# Shaping a helical minibinder against pantoate–beta-alanine ligase

The target is pantoate–beta-alanine ligase from Campylobacter jejuni, an enzyme that makes vitamin B5. The binding site spans several helices and loops, with a nonpolar patch flanked by charged side chains. The binder has 85 residues and lays two helices across it.

Target sequence: MQVITSVKEAKQIVKDWKSHQLSIGYVPTMGFLHDGHLSLVKNAKTQDKVIVSIFVNPMQFGPNEDFSSYPRDLERDIKMCQDNGVDMVFIPDAAQMYLKNFSTYVDMNTITDKLCGAKRLGHFRGVCTVLAKFFNILNPDIVYMGQKDAQQCVVVRHMVDDLNFDLKIQICPIIREEDGLAKSSRNVYLTKKKEKRH

Starting binder: QESEEDREARRAADRAAIAELEEERANAQVMIRVFERENAELRASGDDSEYNRRSMRRNAELIALLLEHLADTERDIAIYRRRLQ

The predicted pose of the binder on its target:
């Protein structure tokens, strides 16, 4: 498994794989992985190569959202990817993704203009922009997303059609806790924090 | 053994999760209405092109995804509300 932090290196590896006609399954994440993310990785293993990205995207956090407190444990995440047969973990920093004076965005009207709350204030512009960048860097054949993020799945599928990306979005079922709640990185983080207090 | 402070923090997180889910529910309903209106307009246009048929199929699939999301959201809200009782 390769751990890659450079956009240039990631593109070179992908070009090499594509030159051998290898298919790429891609799982986009913000890290702090759990069984829900690993379920996506399992589905992605139907492809020749599996890429997981770990990037807490600052562009999709609103002014009232807590970017700094988003759960992070990169060493744990890398180990989980290695143990599950991931071929590349791509971990760019924000400075490589968004250079100073970055001024290009992918936005979506109509669907997102009528939403309420934090999602109305450019959340999906941040999602569309970062995923368009990842699709151009990683050139995946199939992108795996969880049904738990259904609104994001809707927006991303619409973007893929509108911008003529040559890839498929595969939507995978929700993974649930024993109490029936959908798994999330925040819930996993809070549970582990309380367990460690013991 | 959970401290009083830890119990209060968990209950506040559960209330915040419910509020977030209620917003997601409202937004999913808005998205469904957008796609339903778009498909109604495409049907009324009489344009039987392959492009328009693909658009209507895609919109139907997205509506189905959003309806499942609504059911999941109601399930999670009910679980959180029971925890707070």

All structures and binding effects here come from a computer model, not from measurement. Each variant is compared with its parent, the best design so far. Substitutions are always in the binder, and target residues are identified as such.

## D76Y and R83Y

What happens when tyrosines replace two charges on helix 2? D76 forms a salt bridge with target R176 and touches target L181, while R83 pairs with target D179.

The variant ranks worse and is set aside. Both tyrosines reach target L190, and Y76 hydrogen-bonds to the backbone of target A182, but the original salt bridges disappear. The new contacts probably fail to repay the lost charge pairing.

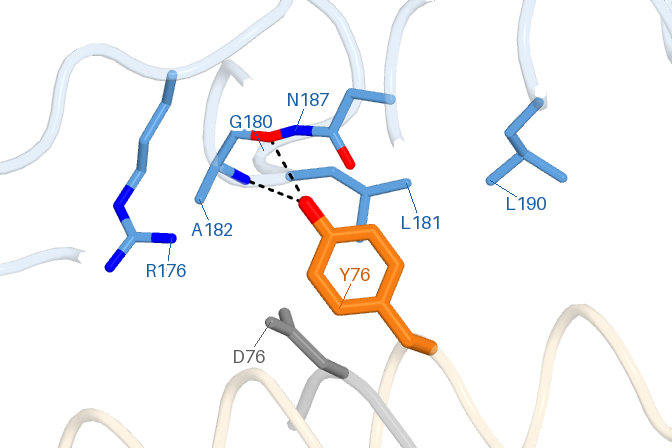
D76Y near target R176, L181, A182 and L190, with the old side chain gray, the new one orange and target residues blue. Each close-up shows one of several predicted models, with close polar atoms joined by dashes; the text counts only contacts that most of the models share.

## Y51A

Does the ring of Y51 matter? This helix 2 residue has no steady contact with the target.

Alanine is predicted to be tolerated, and the parent stays. A51 makes no lasting contact either, so the interface apparently has little to lose here.

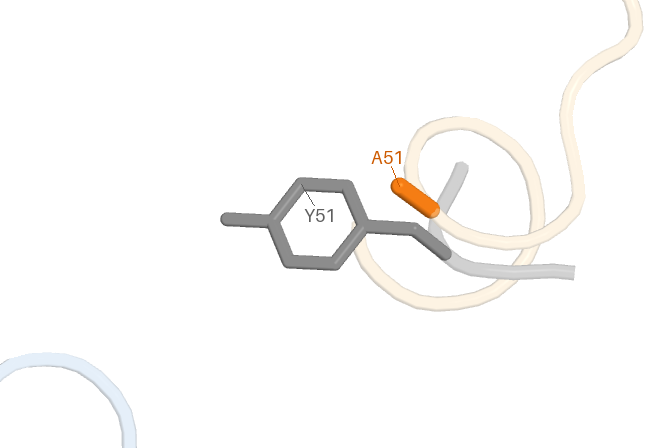
Y51A, with no target residue close enough to be drawn.

## V34T

How does a hydroxyl suit position 34 on helix 1? The valine only grazes target T110, I111 and K114.

Predicted affinity is essentially unchanged, so the parent is kept. Threonine still brushes target T110 and I111, and its similar shape likely makes it an even trade.

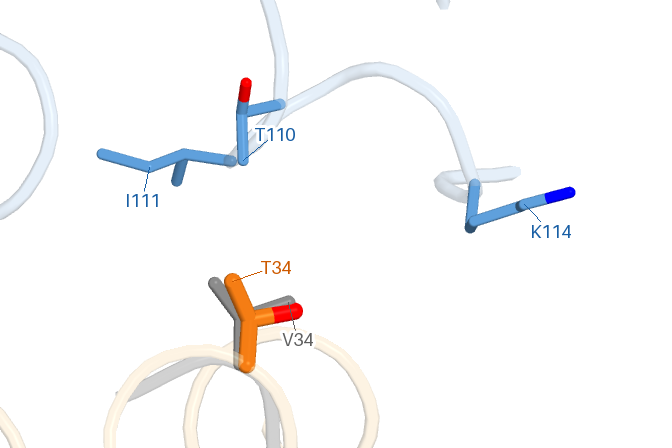
V34T beside target T110, I111 and K114.

## V30A, R58G and D76E

What follows from shortening two side chains and lengthening another? V30 rests on target K114 and L115, R58 lies against target H158 and pairs with target D161, and D76 pairs with target R176.

The modelled interaction gets weaker, and the variant is dropped. E76 preserves the salt bridge, but A30 loses target L115 and G58 has no steady partner. The shortened side chains are the likelier cause, and glycine may also loosen helix 2.

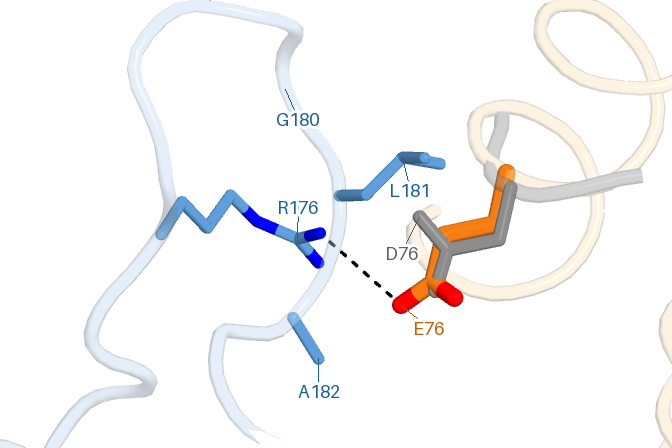
D76E with target R176, G180, L181 and A182.

## R10Q, A13F, A28G and V34T

What do these substitutions along helix 1 do? R10, A13 and A28 lightly touch target K194, L190 and Q151 respectively, and V34 is similarly peripheral.

The combination is predicted to be advantageous and becomes the parent. F13 settles against target R186, N187 and L190, while Q10 hydrogen-bonds to target K194. T34 rests on target T110, and G28 remains marginal. Covering more surface with a ring and removing a positive charge near lysine are both plausible gains, though neither is tested alone.

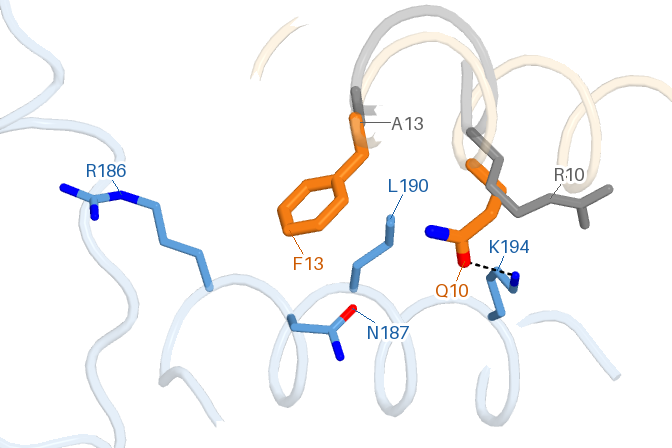
A13F and R10Q with target R186, N187, L190 and K194.

## R83K

Can lysine stand in for R83, which forms a salt bridge with target D179?

The variant ranks about level with the parent, which is retained. K83 only skims target D179 and L181, suggesting that this bridge near the end of helix 2 contributes little.

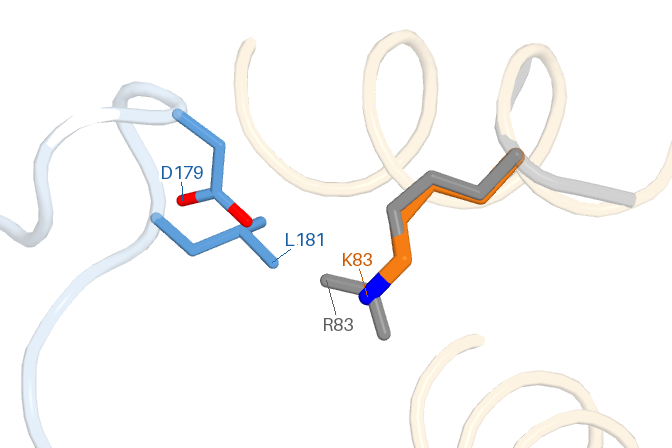
R83K near target D179 and L181.

## S3D

What does an acid do in the N-terminal loop, where S3 just brushes target H198?

Predicted affinity hardly moves, and the substitution is not kept. D3 finds no steady partner, as might be expected of a flexible tip.

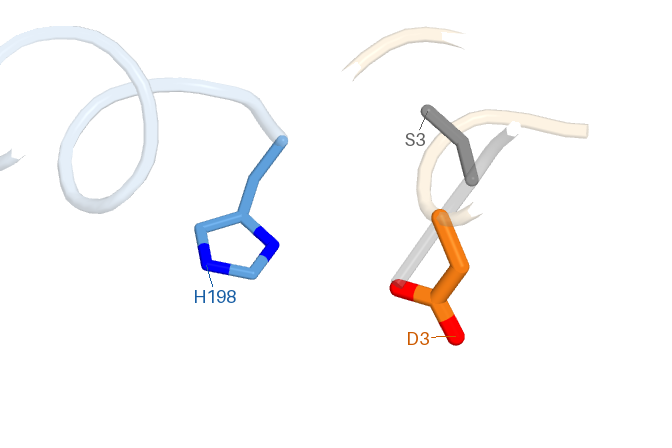
S3D near target H198.

## E23R, N27A, F35T and I79G

How does the binder respond to substitutions across both helices? E23 touches target C116, and N27 lies on target L115 while hydrogen-bonding to the backbone of target C116. F35 covers target I111, V154 and H158, and I79 sits on target G180 and L181.

This is a far poorer predicted binder and is discarded. The model cannot place it reliably, so its contacts are unknown. Removing a backbone hydrogen bond and nonpolar packing together could explain the result, but no single substitution can be blamed.

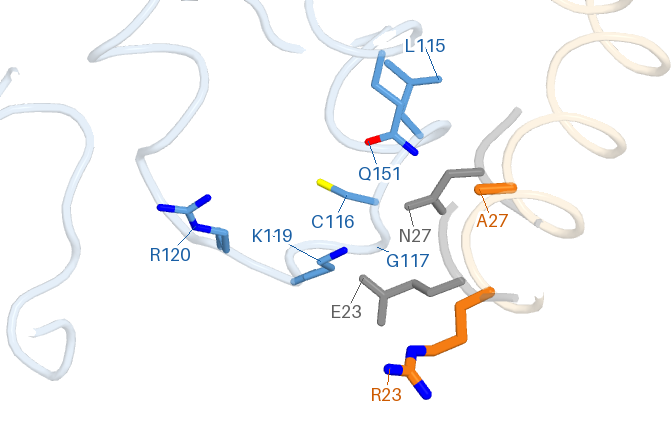
N27A and E23R with target L115, C116, G117, K119, R120 and Q151.

## A9M and N27H

What comes of larger side chains at positions 9 and 27? A9 barely reaches target L190, while N27 holds the backbone of target C116.

The pair is predicted to be damaging, so the parent stands. M9 gains contact with target L190 and R197. H27 touches target L115 and R120 but loses the hydrogen bond. Asparagine's small amide may fit this loop better, although methionine could share the blame.

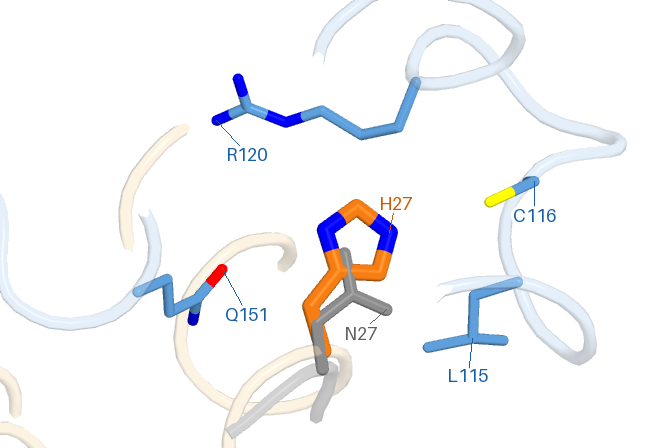
N27H with target L115, C116, R120 and Q151.

## D6N, E23I and R58F

What if three charged residues become neutral? D6 pairs with target R197 and touches target K194 and H198. E23 rests on target C116, and R58 engages target H158 and D161.

The modelled interaction holds steady, and the parent remains. N6 hydrogen-bonds to target R197, I23 still covers target C116, and F58 lies against target H158 and D161. Packing and hydrogen bonding seem able to replace these charges, unless gains and losses are cancelling.

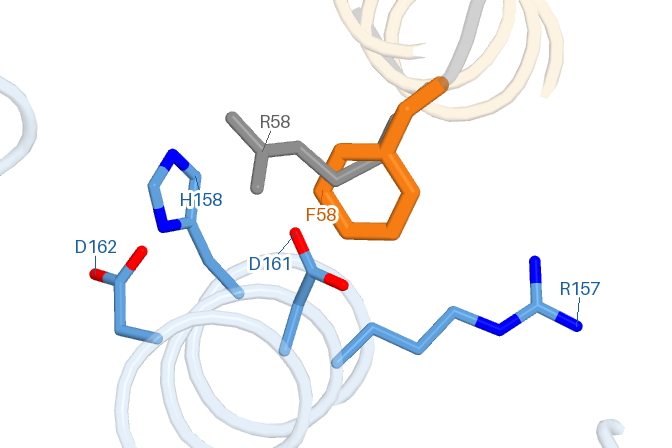
R58F with target R157, H158, D161 and D162.

## E5L, A9E and A26V

How does helix 1 fare with these replacements? E5 has no steady partner, A9 grazes target L190, and A26 grazes target C116.

Predicted affinity increases, and all three are carried forward. E9 forms salt bridges with target K193 and R197, L5 leans on target R197, and V26 packs against target C116. An acid complements this basic patch, and the larger nonpolar groups probably fill gaps, though their separate contributions are unknown.

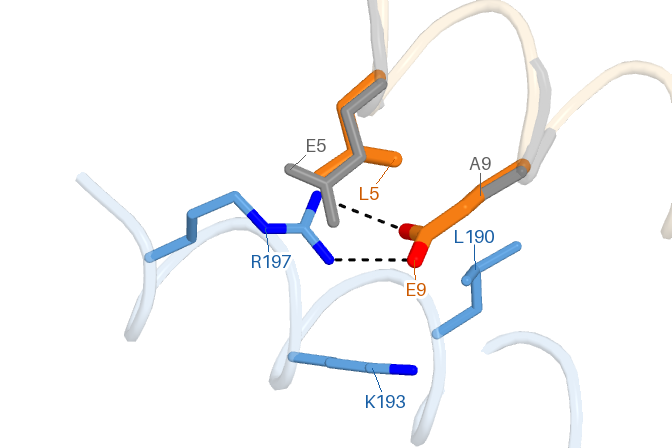
A9E and E5L with target L190, K193 and R197.

## L62S

What happens when serine replaces L62, a helix 2 residue lying against target V154 and R157?

The variant ranks better and becomes the parent. S62 keeps contact with target V154 and adds a hydrogen bond to target H158. Nearby, binder M31 shifts from target F124 toward V154, and binder E61 loses its bridge to target R157. A small hydroxyl group probably suits this partly polar spot better than leucine does.

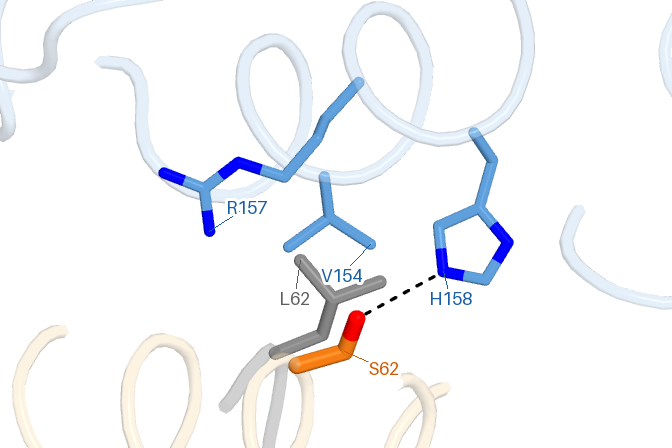
L62S with target V154, R157 and H158.

## Q1H and E23V

Do histidine at the N-terminus and valine at position 23 make a difference? Q1 has no steady contact, and E23 touches target C116.

Both are predicted to be tolerated, without displacing the parent. H1 forms a backbone hydrogen bond with target H198, and V23 stays on target C116. Like the earlier isoleucine, valine suggests that position 23 needs no negative charge.

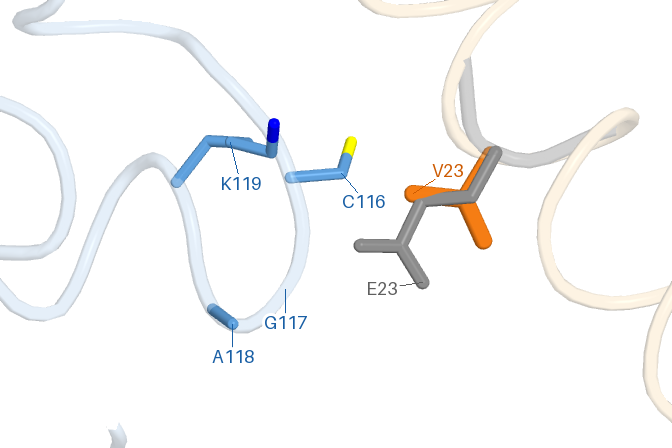
E23V with target C116, G117, A118 and K119.

## E68Q and H69G

What results from removing a charge and a ring midway along helix 2? E68 hydrogen-bonds to target Q147, and H69 presses on target A150 and Q151.

The modelled interaction gets stronger, and both substitutions are kept. Q68 rests against target Q147, while G69 hardly reaches target A150. Elsewhere, binder R54 pairs with target D161 and binder L65 gains target C153. The local contacts do not explain the gain, although removing bulk might let the helix settle differently.

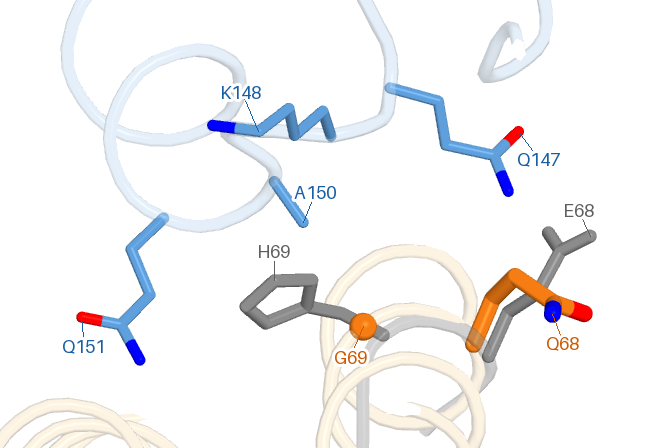
H69G and E68Q with target Q147, K148, A150 and Q151.

## M31A

Can alanine replace M31, which reaches from helix 1 to target I111, Q151 and V154?

Predicted affinity decreases, and methionine stays. A31 only brushes target L115, and binder E23 and V26 also lose contact with target C116. The long side chain likely fills the nonpolar patch and steadies the neighbouring stretch of helix.

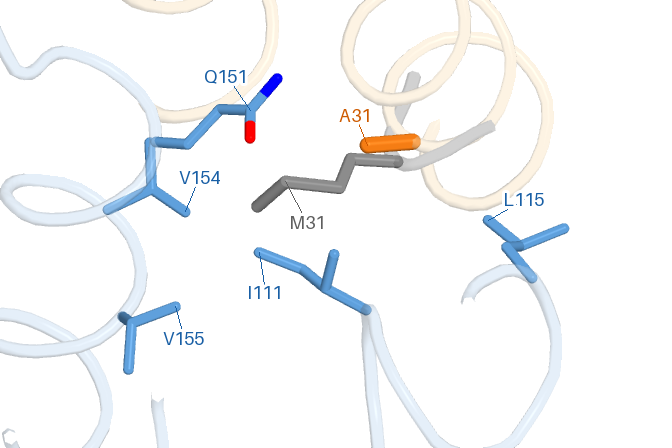
M31A with target I111, L115, Q151, V154 and V155.

## The resulting design

The best design carries E5L, A9E, R10Q, A13F, A26V, A28G, V34T, L62S, E68Q and H69G. It ranks far better than the start, and its interface is modelled with confidence.

Final binder: QESELDREEQRAFDRAAIAELEEERVNGQVMIRTFERENAELRASGDDSEYNRRSMRRNAESIALLLQGLADTERDIAIYRRRLQ

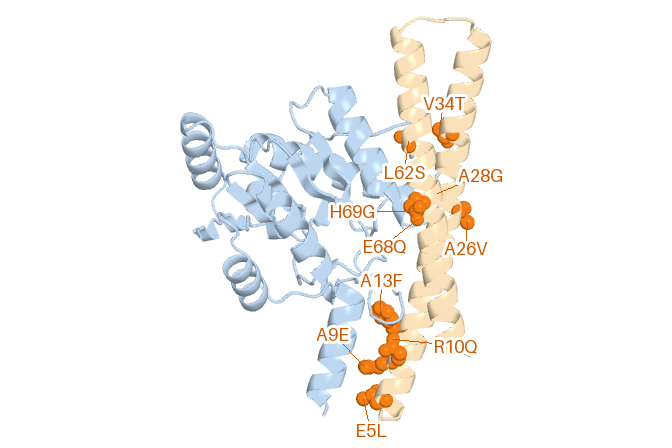
The whole final complex, with the target pale blue, the binder pale orange and side chains that differ from the start as orange spheres.

## What this target wants from a binder

The predictions favor nonpolar coverage of target I111, L115 and V154 by binder V30, M31, F35, L65 and L66, with the clearest evidence for a long side chain at 31. Beside these, they favor a small hydroxyl at 62 that reaches target H158. The loop at target C116 appears to suit asparagine at 27 and valine at 26.

From substitutions tested only in groups, the predictions favor an aromatic residue at 13 against target L190, and glutamate at 9, glutamine at 10 and leucine at 5 facing target K193, K194 and R197. On helix 2, they favor glutamine at 68 with glycine at 69, a large side chain at 58, an acid at 76 for target R176, and retaining I79 over target L181.

Positions 1, 3, 23, 34, 51 and 83 accept at least some replacements with little predicted effect. The predictions argue against shrinking M31, stripping several packing residues at once, or trading the charges at 76 and 83 together for tyrosines. More tentatively, they argue against giving up the hydrogen bond from N27 to the target backbone.